Scientist: The starting design is a 69-residue minibinder: QRVYGADDGNSILFIEIDGEPYFLIAVFSDDDNSALVYLFNKYGKLVKEAELTDKEDIKSLRNLLKFLQ
Its target is a peptidase M20 dimerisation domain-containing protein from Protostomia, possibly just one domain: MTEHPSVAVLKEYLRIPSMHPDIDYDPCVAFIKRQASILDLPVDIYGLPKKPVVIVTWKGKNPSLPAILLNSHMDVVPVVMEKWNTHPFEAVTVDGKIYARGAQDMKSIGIQYLEAVKRLRKQGFQPTRTVMLSFLPGK

Folding the sequences together gives this model.
Amino acid sequence: MTEHPSVAVLKEYLRIPSMHPDIDYDPCVAFIKRQASILDLPVDIYGLPKKPVVIVTWKGKNPSLPAILLNSHMDVVPVVMEKWNTHPFEAVTVDGKIYARGAQDMKSIGIQYLEAVKRLRKQGFQPTRTVMLSFLPGK
Amino acid sequence: QRVYGADDGNSILFIEIDGEPYFLIAVFSDDDNSALVYLFNKYGKLVKEAELTDKEDIKSLRNLLKFLQ
Repeated sequence: MTEHPSVAVLKEYLRIPSMHPDIDYDPCVAFIKRQASILDLPVDIYGLPKKPVVIVTWKGKNPSLPAILLNSHMDVVPVVMEKWNTHPFEAVTVDGKIYARGAQDMKSIGIQYLEAVKRLRKQGFQPTRTVMLSFLPGK
Repeated sequence: QRVYGADDGNSILFIEIDGEPYFLIAVFSDDDNSALVYLFNKYGKLVKEAELTDKEDIKSLRNLLKFLQ
């Protein structure tokens, strides 16, 4: 039984190490750029070289309407290893649940938004107002 | 409200300036000696960016982000 393609994408993202302190965001940024390129969506990058802000934009049918911002983070908080079911950066599925440190709502929700955009675009949907997806660095 | 998803309480605000809504995104340097501030209008266009280097301004921005979340 094969895993759903969206779950595979999420696991790939969650496996990228991004736990504090001293995070290298370059692999997360590259991953998000690749996903946006698959979707033919523009990416803008702001922030500091070591603390990038990544914004993916899905232009709406009526861009004169106010935009919606769907926010997420690329970083994860430190974890005590003996309390975690799996290695922090190894994503696995057990009983239909995905276990990884980055599976916390703040990191996982960003790729969940991108995968939702992918599914909606395949169904022929375009939003009325513009949607911005932001991927933020940690403090 | 037009900001959804996850936030750590330190990075993003939805604010109003002279009756117009904006998205503010802040990035603080690791040493806390500077912050970059990005202001996007309601259409998602970047309309202002600034670097803050004054410690009182940076402290005020952090307090605003925490207070208005």
How does the binder sit?

Colleague: Its N-terminal loop pairs backbone to backbone with the target's strand at Leu69 and Asn71. Its sheet covers a largely hydrophobic patch including target Tyr46, Val53, Leu69 and Met132. Every structure and binding outcome here is computed, not measured.

Scientist: Taking that as the template, what does the binder change Val3→Ile do?

Colleague: It is predicted to be tolerated. In the N-terminal loop, valine rests against target Leu69, whereas isoleucine only grazes it. Binder Arg2 and Tyr4 lose backbone hydrogen bonds to Leu69, while new packing by Phe14 and Ile25 may compensate. The template stays.

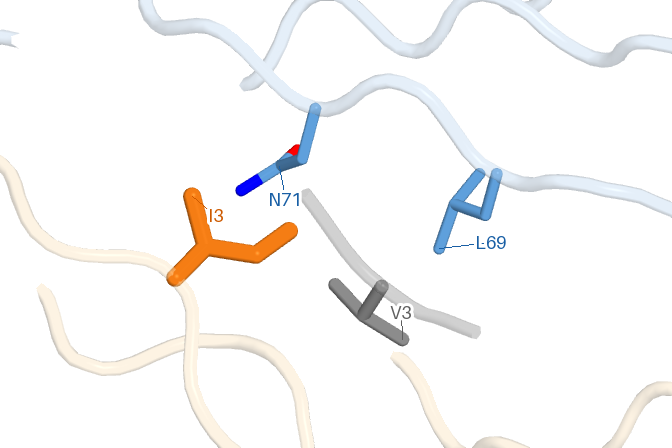
Val3→Ile near target Leu69 and Asn71, with the old binder overlaid on the new pose (old side chain gray, new orange, target residues blue). Dashes in these pictures mark polar contacts in a single prediction; some don't hold up in repeat predictions, and the text doesn't count them.

Scientist: And Ile12→Val, in the first strand?

Colleague: This is also predicted to be tolerated, and isn't kept. Isoleucine packs against target Leu69; the shorter valine just brushes Leu69, Asn71 and Leu136. That extra carbon seems dispensable.

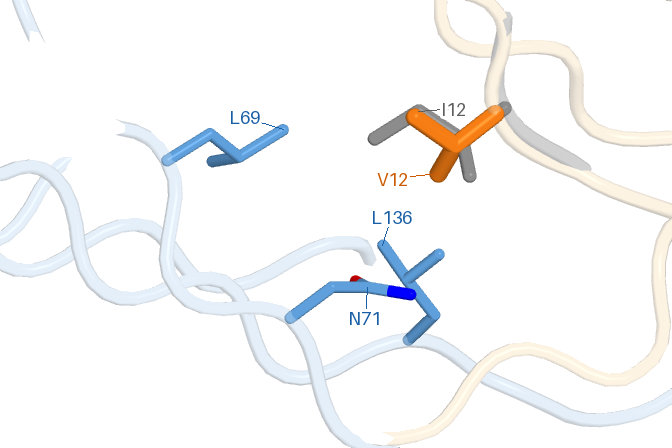
Ile12→Val beside target Leu69, Asn71 and Leu136.

Scientist: What about Phe23→Tyr, in the second strand?

Colleague: The variant is predicted to bind worse, so phenylalanine stays. Its ring lies against target Ala67, Leu69 and Met132, while tyrosine yields no reliable pose. A hydroxyl may be costly to bury among those nonpolar side chains.

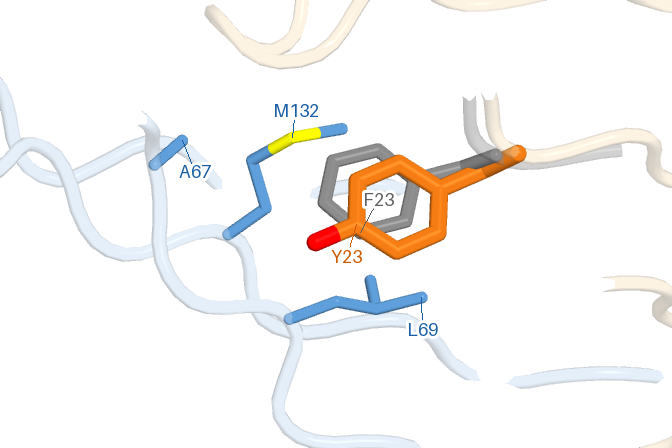
Phe23→Tyr with target Ala67, Leu69 and Met132.

Scientist: Further along that strand, Val27→Leu?

Colleague: Predicted binding is about level, leaving the template as it is. The side chain trades target Leu48 and Lys51 for Val53 and Pro137. Binder Phe28 loses its backbone hydrogen bond to Lys51, while Asp32 gains a salt bridge to target Lys139, perhaps an even exchange.

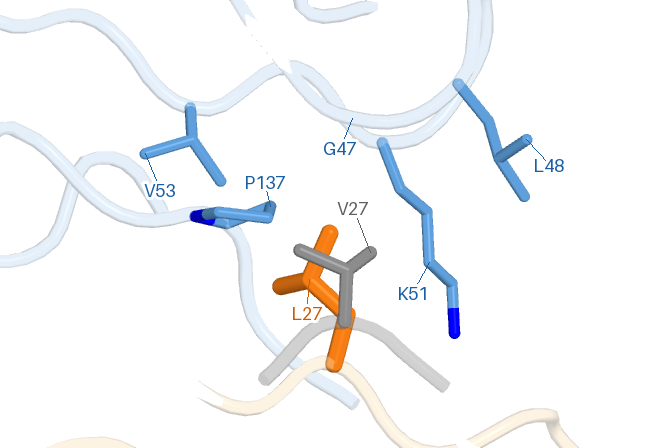
Val27→Leu among target Leu48, Lys51, Val53 and Pro137.

Scientist: How does Val3→Ile/Pro21→Glu/Leu68→Ser fare?

Colleague: The combination is predicted to be tolerated, and isn't adopted. Ile3 meets target Leu69 as valine does. Binder positions 21, in the second strand, and 68, in the helix, have no lasting target contact before or after.

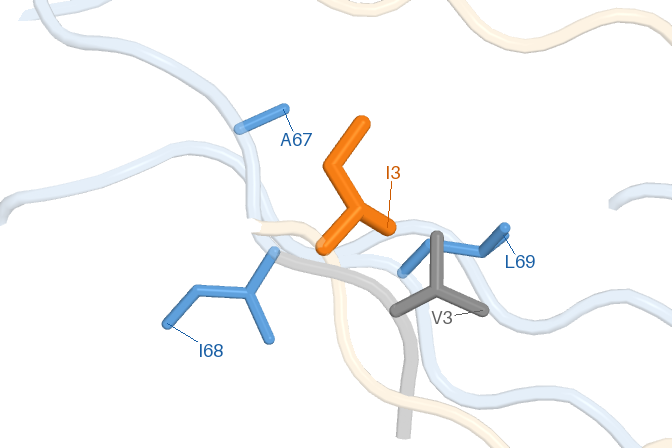
Val3→Ile near target Ala67, Ile68 and Leu69.

Scientist: What happens with Phe67→Lys, in the helix?

Colleague: It is predicted to be advantageous and enters the template. Neither side chain steadily touches the target, so the contacts don't explain the gain. Lysine generally favors helices and solvent, which might help the binder's own fold.

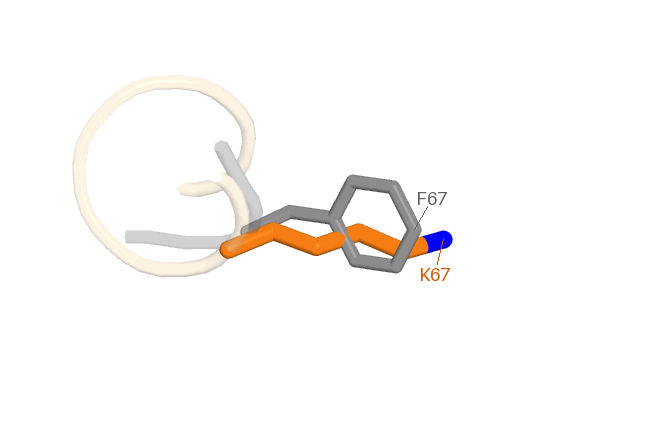
Phe67→Lys, with no target residue close enough to show.

Scientist: On that template, Val3→Ile/Ile12→Val/Leu68→Ser?

Colleague: Together they are predicted to stabilize the complex, and all carry forward. Ile3 holds onto target Leu69, Val12 gives it up and skims Asn71 and Leu136, and Ser68 stays off the interface. Binder Ala6 gains packing with target Ser72, and Phe23 with Ile68. No single change can take the credit.

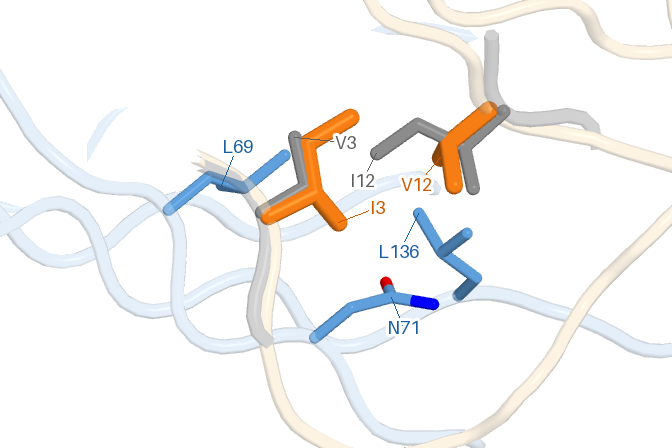
Ile12→Val and Val3→Ile with target Leu69, Asn71 and Leu136.

Scientist: In the third strand, Tyr38→Gln?

Colleague: That is predicted to be severely damaging and is dropped. Tyrosine packs against target Tyr46 and Gly47 and hydrogen-bonds to the Gly47 backbone. Glutamine preserves the bond but loses the packing, suggesting that the ring's broad surface matters.

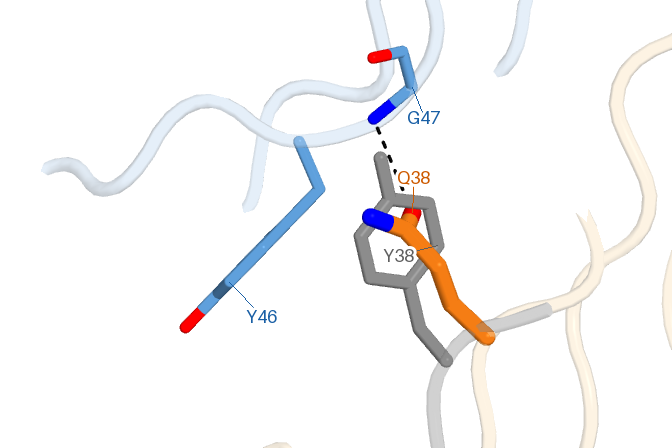
Tyr38→Gln beside target Tyr46 and Gly47.

Scientist: And Lys42→Leu, in the following loop?

Colleague: It is predicted to destabilize the complex greatly, so lysine remains. Lys42 leans on target Pro66 and forms a backbone hydrogen bond with Ala67. Leucine could in principle make that bond too, but its pose is uncertain, leaving the cause unclear.

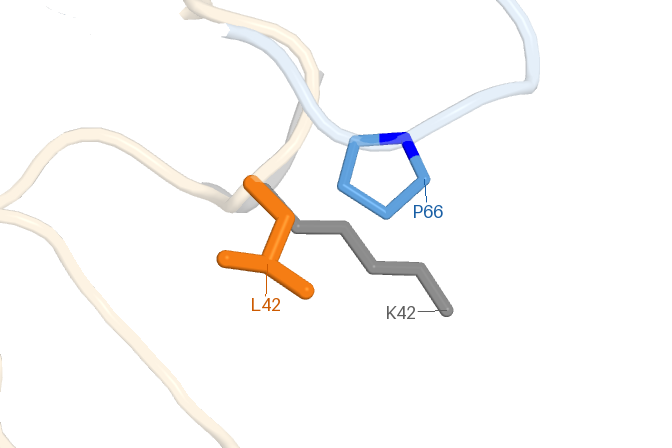
Lys42→Leu next to target Pro66.

Scientist: Back in the second strand, Ile25→His?

Colleague: This design is predicted to bind far worse and is set aside. Isoleucine sits against target Val53; with histidine, the binder cannot be placed reliably. A flat, polar ring probably fits this hydrophobic spot poorly.

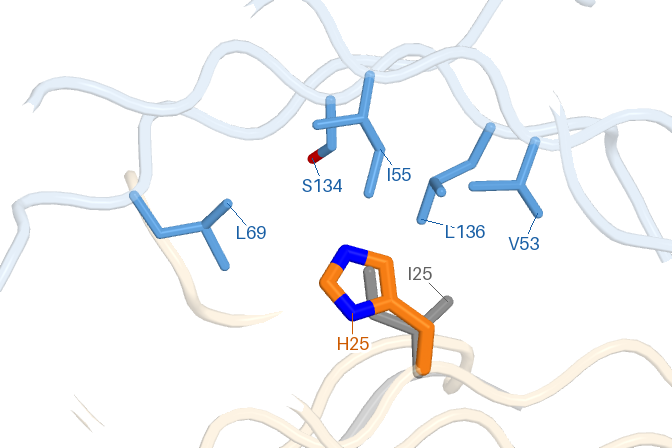
Ile25→His amid target Val53, Ile55, Leu69 and Leu136.

Scientist: What does Phe23→Leu do?

Colleague: It is predicted to be very damaging, so the template stands. Phenylalanine spans target Ala67, Ile68, Leu69 and Met132, whereas leucine reaches only Leu69. Taken with tyrosine, this suggests the site needs both a full ring and nonpolar character.

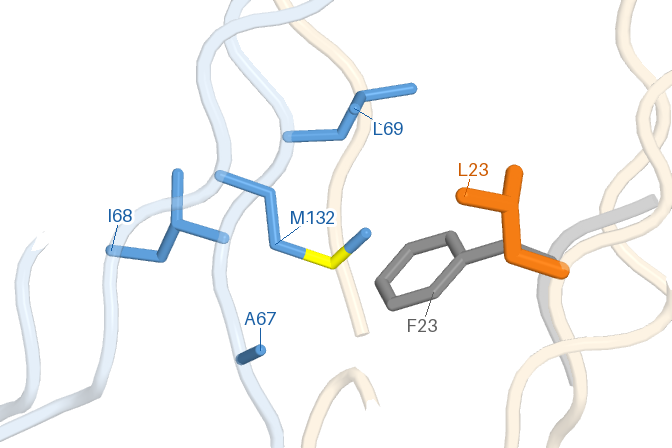
Phe23→Leu with target Ala67, Ile68, Leu69 and Met132.

Scientist: How about Tyr4→Arg/Phe23→Gln/Leu46→Ile?

Colleague: The set is predicted to destabilize the complex severely and is discarded. In the template, Tyr4 packs against target Ile68 and Leu70, Phe23 fills its patch, and Leu46, in a loop, touches target Tyr46. The variant has no dependable pose. Losing the aromatic rings is a plausible cause, but the changes can't be separated.

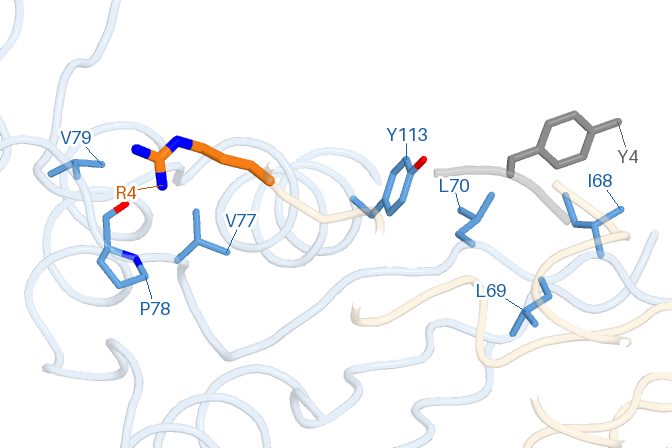
Tyr4→Arg near target Ile68, Leu70 and Tyr113, with the variant overlaid on the earlier design's pose.

Scientist: In the N-terminal loop, Asp8→Gln?

Colleague: It is predicted to bind much worse, so aspartate stays. Asp8 nestles against target His73 and hydrogen-bonds to it. The longer, neutral glutamine bonds to the backbone of target Asp75 instead. The pose shifts, and binder Arg2 and Ile3 lose their hold on Leu69, so aspartate may help keep the loop aligned.

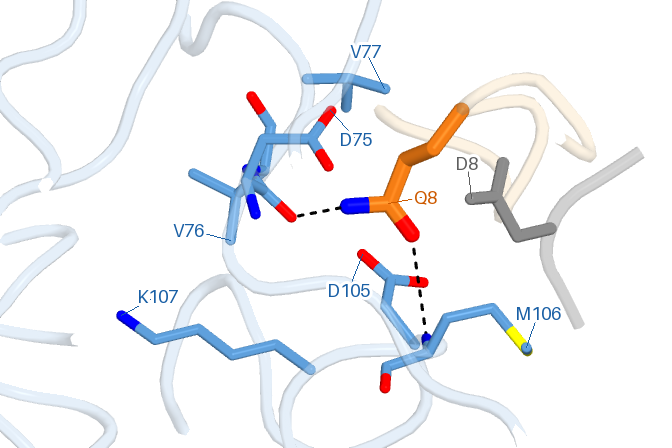
Asp8→Gln near target Asp75, Val76 and Met106, with the old binder overlaid on the new pose.

Scientist: And Pro21→Glu by itself?

Colleague: It is predicted to be advantageous here and joins the template. Neither residue keeps contact with the target. Elsewhere, binder Arg2 replaces Lys42 against target Pro66, and Phe40 leaves Met132, which doesn't clearly explain the gain. Glutamate restores a backbone NH, possibly helping the binder's strand.

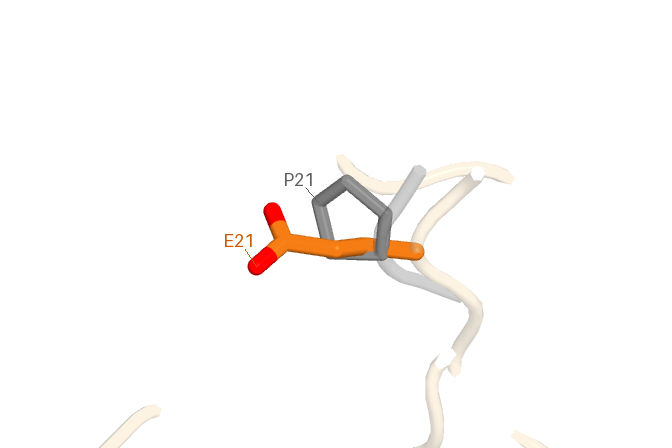
Pro21→Glu, with no target residue near enough to draw.

Scientist: What about Val12→Thr?

Colleague: A large loss of binding is predicted, and valine is retained. In this template it packs against target Asn71, while threonine only grazes Asn71 and Leu136. Their shapes are similar, so the hydroxyl is the likely problem where both valine and isoleucine can serve.

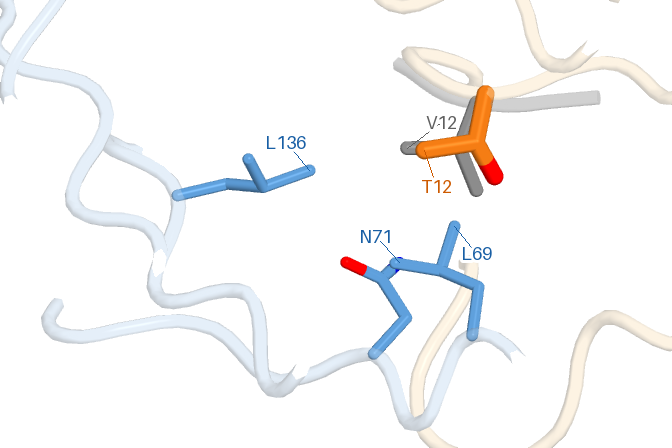
Val12→Thr beside target Leu69, Asn71 and Leu136.

Scientist: How does Gly5→Ser/Val12→Ile/Ser68→Val turn out?

Colleague: It is predicted to be highly damaging and isn't kept. Ile12 adds packing with target Leu69 and Leu136, and Val68 stays off the interface. Gly5's backbone hydrogen bond to target Tyr113 gives way to serine pressing against Asn71, and binder Tyr4 and Ala6 lose their backbone bonds to Asn71. Serine may crowd that pairing, though no step isolates it.

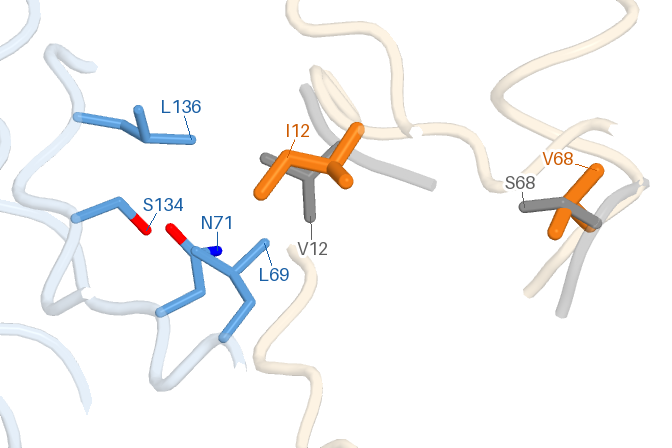
Val12→Ile and Ser68→Val, with target Leu69, Asn71 and Leu136.

Scientist: And Leu13→Ala, in the first strand?

Colleague: It is predicted to bind better and becomes the template. Neither residue has a stable target contact, and binder Asp8 even loses its hydrogen bond to target His73. The contacts leave this gain unexplained.

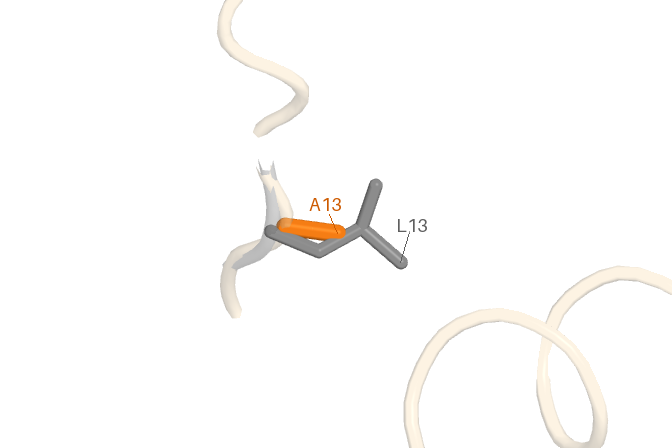
Leu13→Ala, with no target residue close enough to appear.

Scientist: Which design is best overall?

Colleague: That last template, carrying Val3→Ile/Ile12→Val/Leu13→Ala/Pro21→Glu/Phe67→Lys/Leu68→Ser: QRIYGADDGNSVAFIEIDGEEYFLIAVFSDDDNSALVYLFNKYGKLVKEAELTDKEDIKSLRNLLKKSQ
It is predicted to bind far better than the start, with a confidently modelled interface.

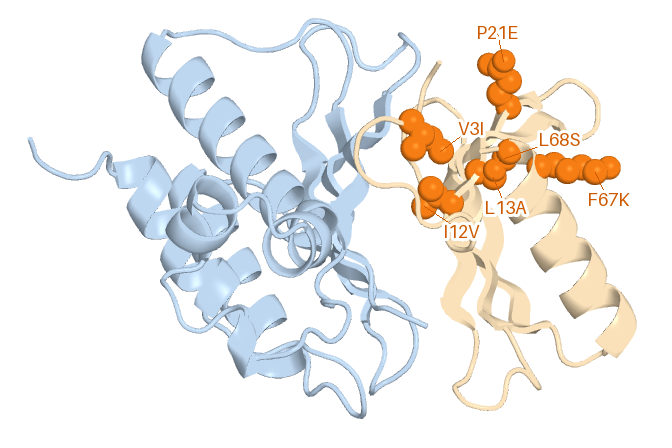
The final complex, with the target pale blue, the binder pale orange and side chains differing from the start as orange spheres.

Scientist: So what does this target want from a binder?

Colleague: The predictions favor an N-terminal loop paired with target Leu69 and Asn71, retaining binder Tyr4 and Gly5, with a short aspartate at position 8 beside target His73. On the binder's sheet, they favor Phe23 over target Leu69 and Met132, aliphatic Ile25 against Val53, Tyr38 against Tyr46 and Gly47, and a nonpolar branched residue at 12. Binder position 42 prefers lysine to leucine, while 3 and 27 accept slightly larger aliphatic side chains.

Away from the interface, they favor Ala13, Glu21 and Lys67, for reasons the contacts don't reveal. They argue against polar groups at binder positions 12, 23 and 25, and against giving up the aromatic rings at 23 and 38.